Engineer: The target is a DUF695 domain-containing protein from Hymenobacteraceae.

Target sequence: MAQSSNLAHLKALLTEEDTWTMAEGESSGTPFFLRFRPHLQDFVNTQQYTKRLIILWNYTSEDDYLFPTPEDADVMADVEEKLIEKLEEEAQTVLAFVYTGQDRREWHWYTTDVAAAQEQLNEALHQFDQLPLELTVEEDADWDQYLSILESMEDAEDEEASEEEK

Starting minibinder: QREFRIIIRFPFGDPDDFDWDRFLRVLEFALHYLRRFIDRFRDDDDDDEFEFEIEFVFRPGGGLRIVVTITRRRRR

Co-folded model of the target and the binder:
């Protein structure tokens, strides 16, 4: 039910009972870093969050591992904090996962209303000047990208548990 | 009152195969973000209690995983 009691539960998942997993992966011989919320199934189940908004930031790394500089990482954190404050109001939009690596960061959000999310995005970013951000919108009603991340992590956890229990 | 739990699990494996330089760079990046993430929940006027559970899992061939769980408890 997308009634007020269901909304209160969804909001609590973003504030009171929030979980983030951070995991390193590798692509083409360099690491990447993935942050995701593993507990968003109830959002998927509403069938209301059908659009994925992708905010892309292209940065220039200064090391062989292609991660952002500390200075860029600080600005990205400031931006992310404001985006969460505005986009997640009333659980309208939810940040599901964030990719960092190979000179790019991608924030992936699921939303019930793209137009409302774009207005909230503009409001959140008004205090920032000339950020190198690109916005893409994709249809992802089944949350396929998010669920594939969960599946890949469950496979890795099963392997780790088997090795460590012995 | 705020509680912090940090769990670090180190992998077992061949130490000659472990890339310490890469591990330290990834850890440095993760810790930089983690500090900012935790600071986001520092409200000086909030009576809510937050519990942070942070688990580091290091894999011999699979890299670093960090799980952060935040529980807010509202008093009535």

Analyst: All structures and binding changes here are computed predictions, not laboratory measurements.

Engineer: What does F29M/R36M do in the binder's helix?

Analyst: The predicted effect is neutral, so the starting design remains the reference. The pose shifts, and M29 lies against the target's F67 and P68, giving up the phenylalanine's contacts with F33 and T100. M36 still touches target A77 but loses the salt bridges to D74, D78 and E81. Those bridges appear dispensable, at least in this pairing.

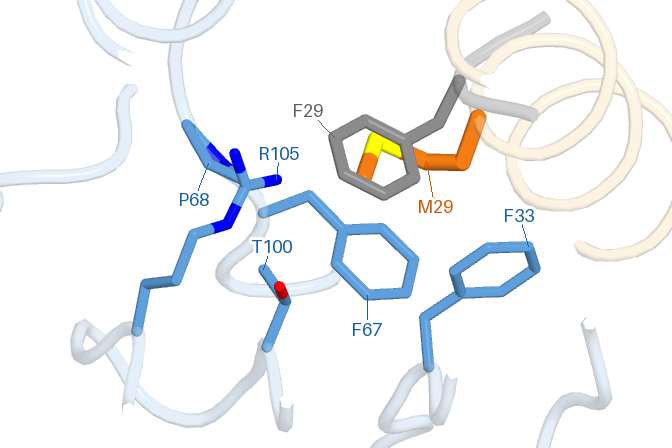
F29M beside target F33, F67, P68 and T100, with the old side chain gray, the new one orange and target residues blue. Throughout, dashed lines are the polar contacts of just the one model drawn; the discussion ignores those that don't recur across predictions.

Engineer: And F29A/R40K, in the same helix?

Analyst: This is a poorer predicted binder, with no reliable placement on the target. Alanine removes the ring that rested on target F33, P68 and T100, while lysine keeps the charge of an arginine that touched E81. Lost hydrophobic bulk is a plausible cause, but neither replacement is tested alone.

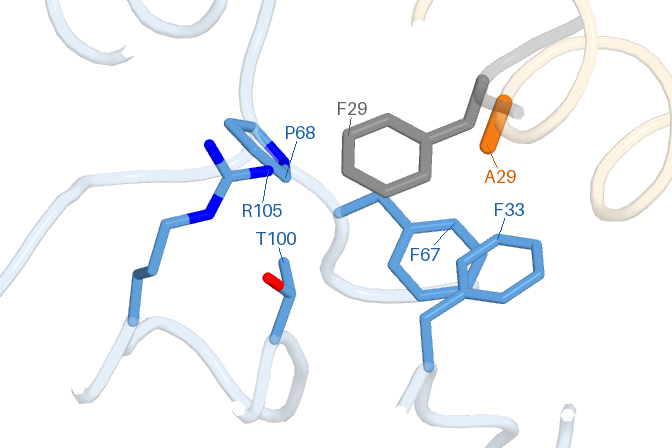
F29A with target F33, F67, P68 and T100.

Engineer: How does the helix respond to R25W/H32N?

Analyst: The pair is predicted to destabilize the complex, and the pose is too uncertain to read. Binder R25 formed a salt bridge with target D63, lay along Y65 and F67, and hydrogen-bonded to the P68 backbone. Binder H32 touched A73 and hydrogen-bonded to D74. Tryptophan lacks the charge and asparagine the ring, and either loss could matter.

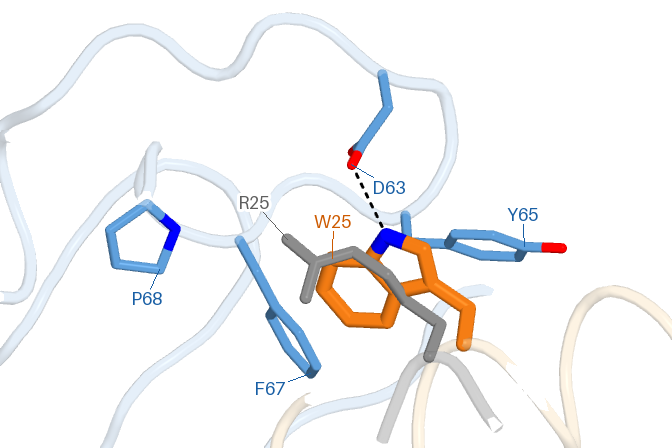
R25W with target D63, Y65, F67 and P68.

Engineer: What about V26K/I66Y, in the helix and third strand?

Analyst: It is expected to reduce affinity, and no dependable pose emerges. Binder V26 sat against target E24, F33 and F67, while I66 paired with and leaned on M22. A long, charged lysine may fit poorly among those rings, or tyrosine may crowd the strand.

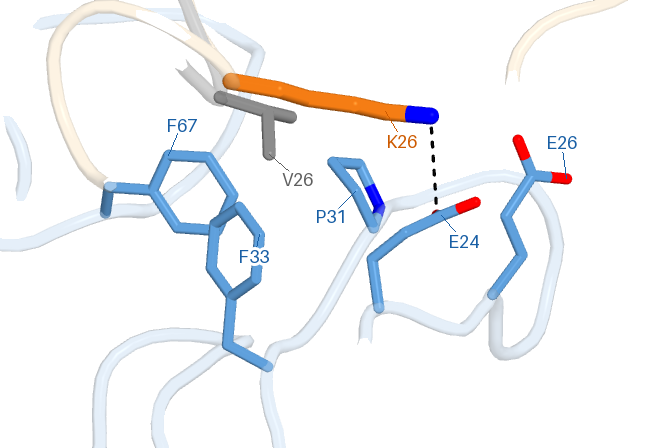
V26K with target E24, E26, P31, F33 and F67.

Engineer: What happens with D21P in the helix?

Analyst: The predicted effect is positive, and this becomes the reference. Both residues only graze target Y65, so direct contact does not explain it. The pose shifts, and binder L64 and I66 lose their backbone bonds to target E24 and M22. Proline may steady the start of the helix, or shedding a negative charge may suit this acidic target.

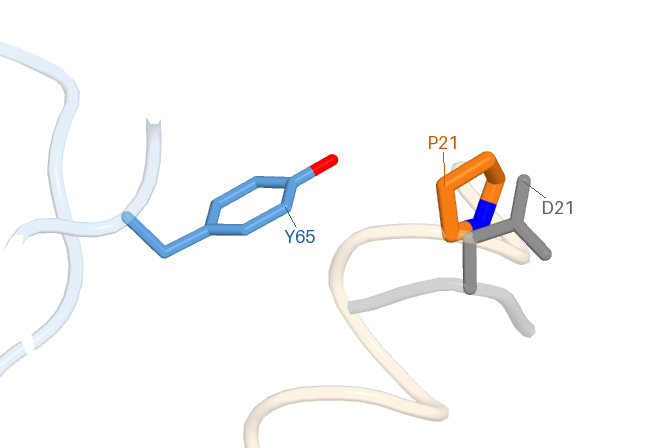
D21P beside target Y65.

Engineer: Next is E3T/D48Y, in the first and second strands.

Analyst: That gives a better predicted binder, and both replacements carry forward. Position 3 has no lasting target contact before or after, and Y48 only brushes target T15. Elsewhere, binder R74 gains a salt bridge to target E16, while binder R35 loses one to D74. These contacts explain little, though removing more acidic side chains could ease repulsion.

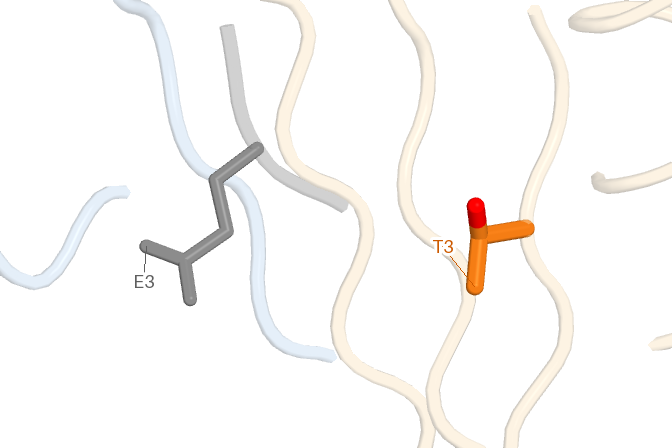
E3T, with the old binder laid onto the new pose and no target residue close enough to draw.

Engineer: How about R9F/V26S, in the first strand and helix?

Analyst: Together they are predicted to stabilize the complex, making a new reference. Binder R9 formed a salt bridge with target E164. In a shifted pose, F9 instead makes backbone hydrogen bonds with M22 and E24 and rests against A23 and M153. Binder T3 pairs with E16 and D18, while V68 leaves M22, so the first strand appears to take over the target's sheet edge from the third. In the helix, S26 keeps the valine's contacts with target F33 and F67, loses P31 and adds a hydrogen bond to E24. The credit cannot be divided between the two.

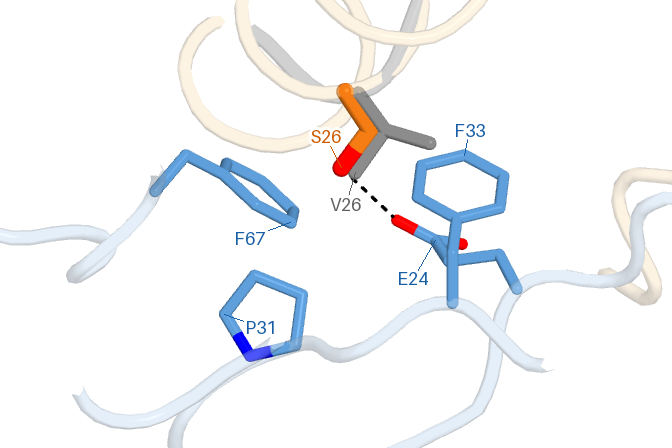
V26S with target E24, P31, F33 and F67.

Engineer: What comes of I7T/A30F, also in the first strand and helix?

Analyst: The predicted effect is strongly negative. T7 keeps the backbone bonds to target W20 and M22 but loses the isoleucine's contact with T21. Binder A30 fitted against M22 and F33, whereas F30 hardly reaches M22. Strand pairing at target E16 and D18 weakens too. The ring may be too large for that space, or threonine too small and polar to cover T21.

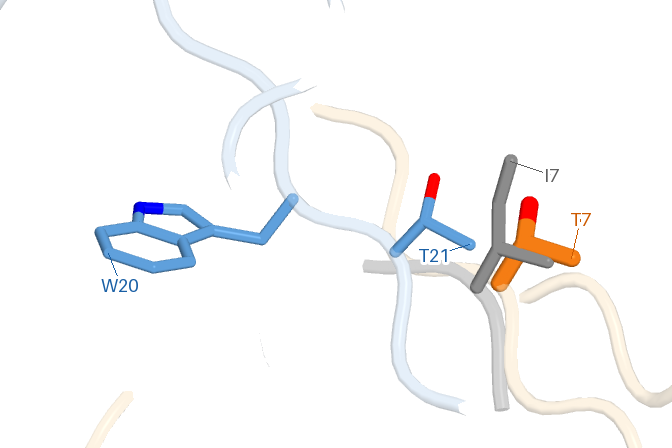
I7T with target W20 and T21.

Engineer: And Y33L alone, in the helix?

Analyst: It is expected to reduce affinity. Tyrosine touched both M22 and R35 of the target, but leucine reaches only M22. Binder T3 and R5 also lose backbone bonds to the target, despite a new salt bridge from R40 to target E80. The longer aromatic side chain probably helps seat the helix.

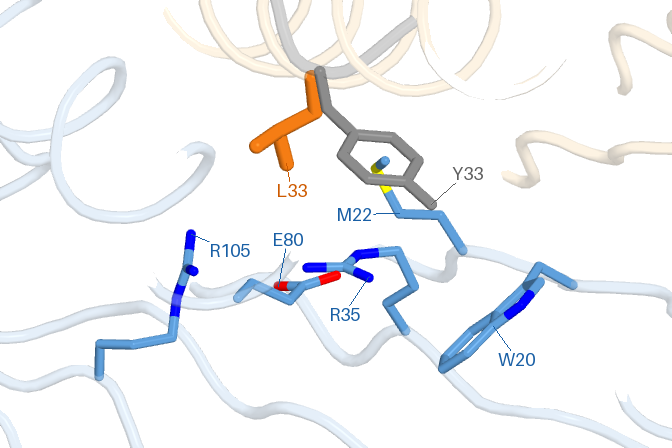
Y33L with target W20, M22, R35, E80 and R105.

Engineer: Back at helix position 29, what does F29Y do?

Analyst: Predicted affinity is essentially unchanged, so F29 stays. Tyrosine keeps the contacts with target M22, F33, F67, P68 and T100, and adds hydrogen bonds to T100 and R105. However, binder R25 loses its bond to P68, and H32 trades packing on A73 and D74 for P70. The gains and losses may cancel.

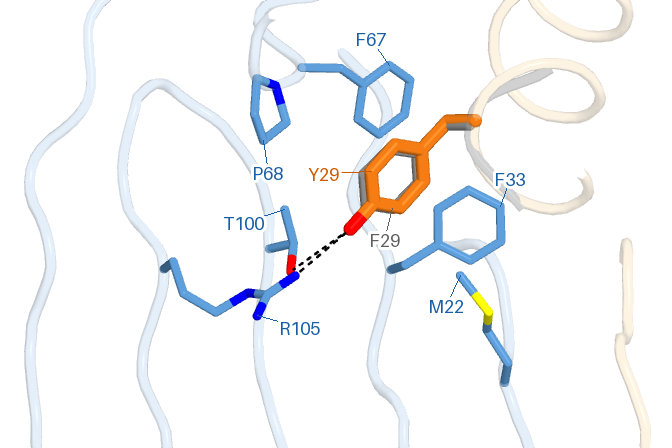
F29Y with target M22, F33, F67, P68, T100 and R105.

Engineer: What about R22H, early in the helix?

Analyst: It is predicted to destabilize the complex. Histidine still touches target P31 and Y65 and hydrogen-bonds to E24, but the arginine's salt bridges to E24 and E26 disappear. Being shorter and mostly uncharged, it probably complements that acidic pair less well.

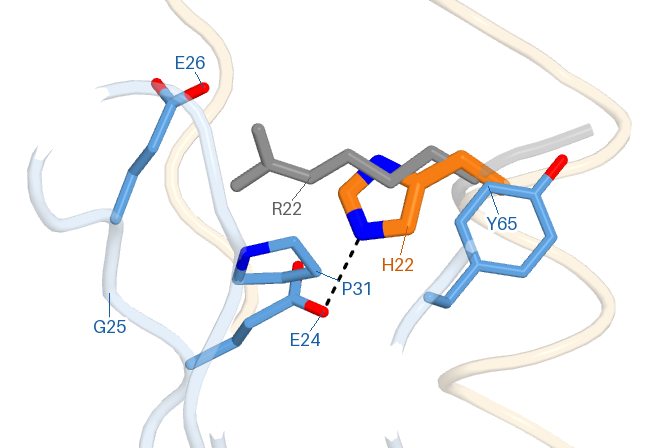
R22H with target E24, E26, P31 and Y65.

Engineer: How does F10H/H32V fare, in the first strand and helix?

Analyst: The result is a poorer predicted binder. Binder F10 lay against target E24 and F33, while H10 holds no stable contact. V32 loses the histidine's hydrogen bond to target D74 and only skims that residue and A73. Backbone pairing with E16 and D18 also slips. Both sites give up contacts, so either could be responsible.

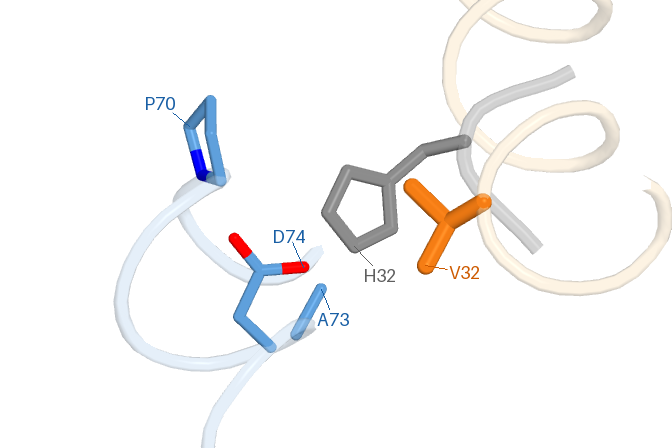
H32V with target P70, A73 and D74.

Engineer: And R36E in the helix?

Analyst: Affinity is expected to fall sharply. Glutamate still touches target A77, but replaces the salt bridges to D74, D78 and E81 with a negative charge next to D74. Strand contacts at E16, D18 and T19 are lost as well. Since methionine was tolerated here alongside F29M, repulsion is a likelier cause than the missing bridges alone.

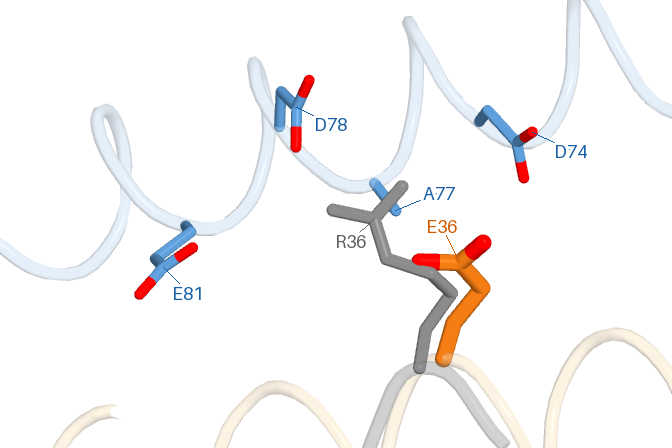
R36E with target D74, A77, D78 and E81.

Engineer: What does T3Q/I6V do in the first strand?

Analyst: It is expected to enhance affinity and becomes the reference. Q3 gives up the threonine's backbone bonds to target E16 and D18, lying only loosely beside them and E17. V6, like isoleucine, just grazes W20. Binder F4 gains a contact with target T15, but the contacts offer no clear explanation.

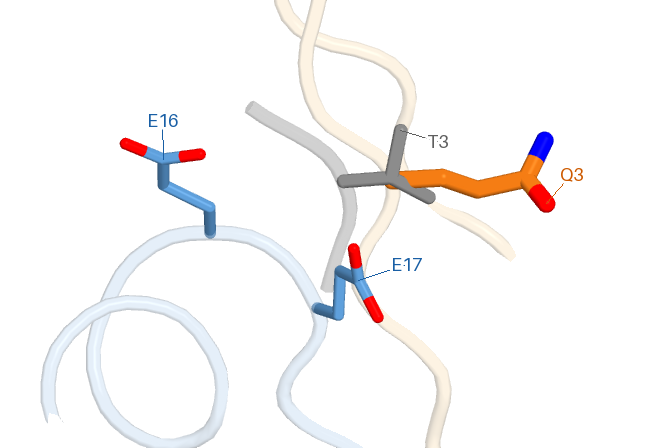
T3Q with target E16 and E17.

Engineer: What of Q1M/F4L, at the N-terminus and in the first strand?

Analyst: This is a much poorer predicted binder. M1 gains a backbone bond to target E16, where glutamine had no regular contact, but L4 touches W20 instead of the phenylalanine's T15 and D18. Binder R5 loses its pairing with D18, and S26 and A30 come off target F67 and M22, respectively. The ring at position 4 may hold this end in place, though its role is not isolated.

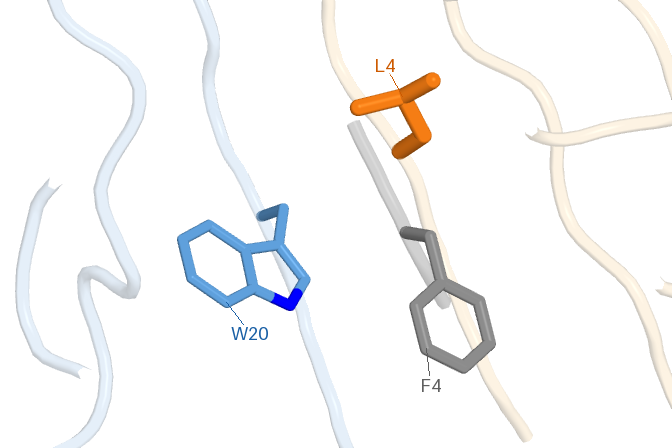
F4L beside target W20, with the old binder laid onto the new pose.

Engineer: And F37M/R65H, in the helix and third strand?

Analyst: They are predicted to destabilize the complex considerably. Binder F37 only brushed target W20, and R65 formed a salt bridge with E160, while neither new residue keeps a target contact. The first strand also loses its packing against target T15, T19 and T21. The missing charge could matter, as could any support F37 gives the binder's own fold.

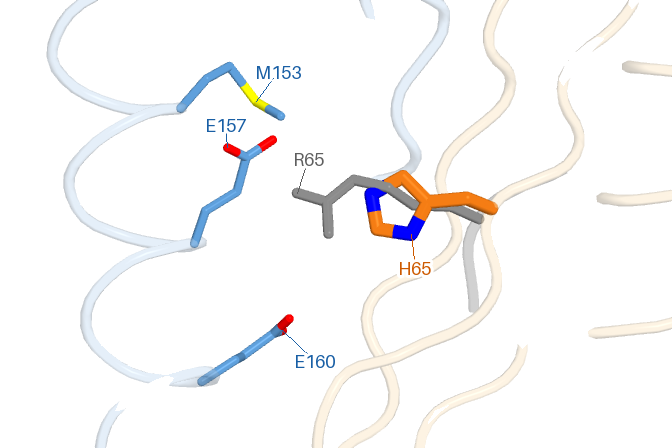
R65H with target M153, E157 and E160.

Engineer: Which design comes out best overall?

Analyst: The reference from the T3Q/I6V round, which carries E3Q/I6V/R9F/D21P/V26S/D48Y relative to the start. It is a far better predicted binder, with a confidently modelled interface.

Final sequence: QRQFRVIIFFPFGDPDDFDWPRFLRSLEFALHYLRRFIDRFRDDDDDYEFEFEIEFVFRPGGGLRIVVTITRRRRR

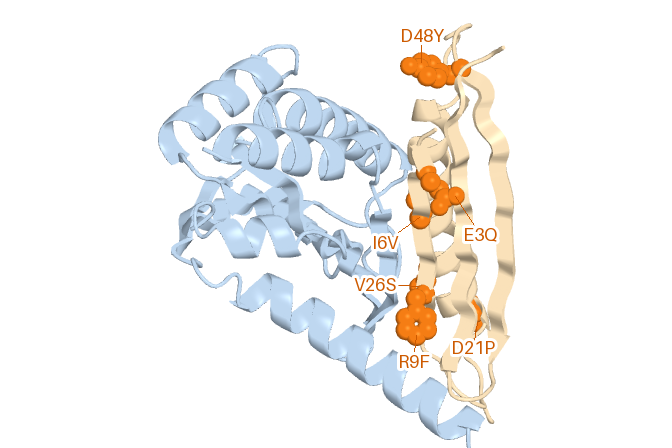
The whole final complex, with the target pale blue, the binder pale orange and side chains that differ from the start as orange spheres.

Engineer: What does this target want from a binder?

Analyst: The predictions favor a strand that extends the target's sheet, with a helix covering the hydrophobic patch beside it. Binder R5, I7 and F9 pair with the target backbone from D18 to E24. The favored strand has hydrophobic side chains at 4, 7, 9 and 10, though these were only changed in pairs.

In the helix, position 29 suits a large hydrophobic residue against target M22, F33, F67 and P68, with tyrosine doing as well as phenylalanine. Small residues at 26 and 30 fit alongside it, tyrosine beats leucine at 33, and proline beats aspartate at 21.

Around that core, the predictions favor positive charge facing the target's acids, most clearly binder R22 at E24 and E26. Binder R25 at D63, R36 at D74, D78 and E81, and R65 at E160 follow the same pattern, while H32 hydrogen-bonds to D74. They disfavor an acid at 36 and, less certainly, alanine at 29, bulk at 26 or 30, and changes that loosen the pairing between binder R5 and target D18.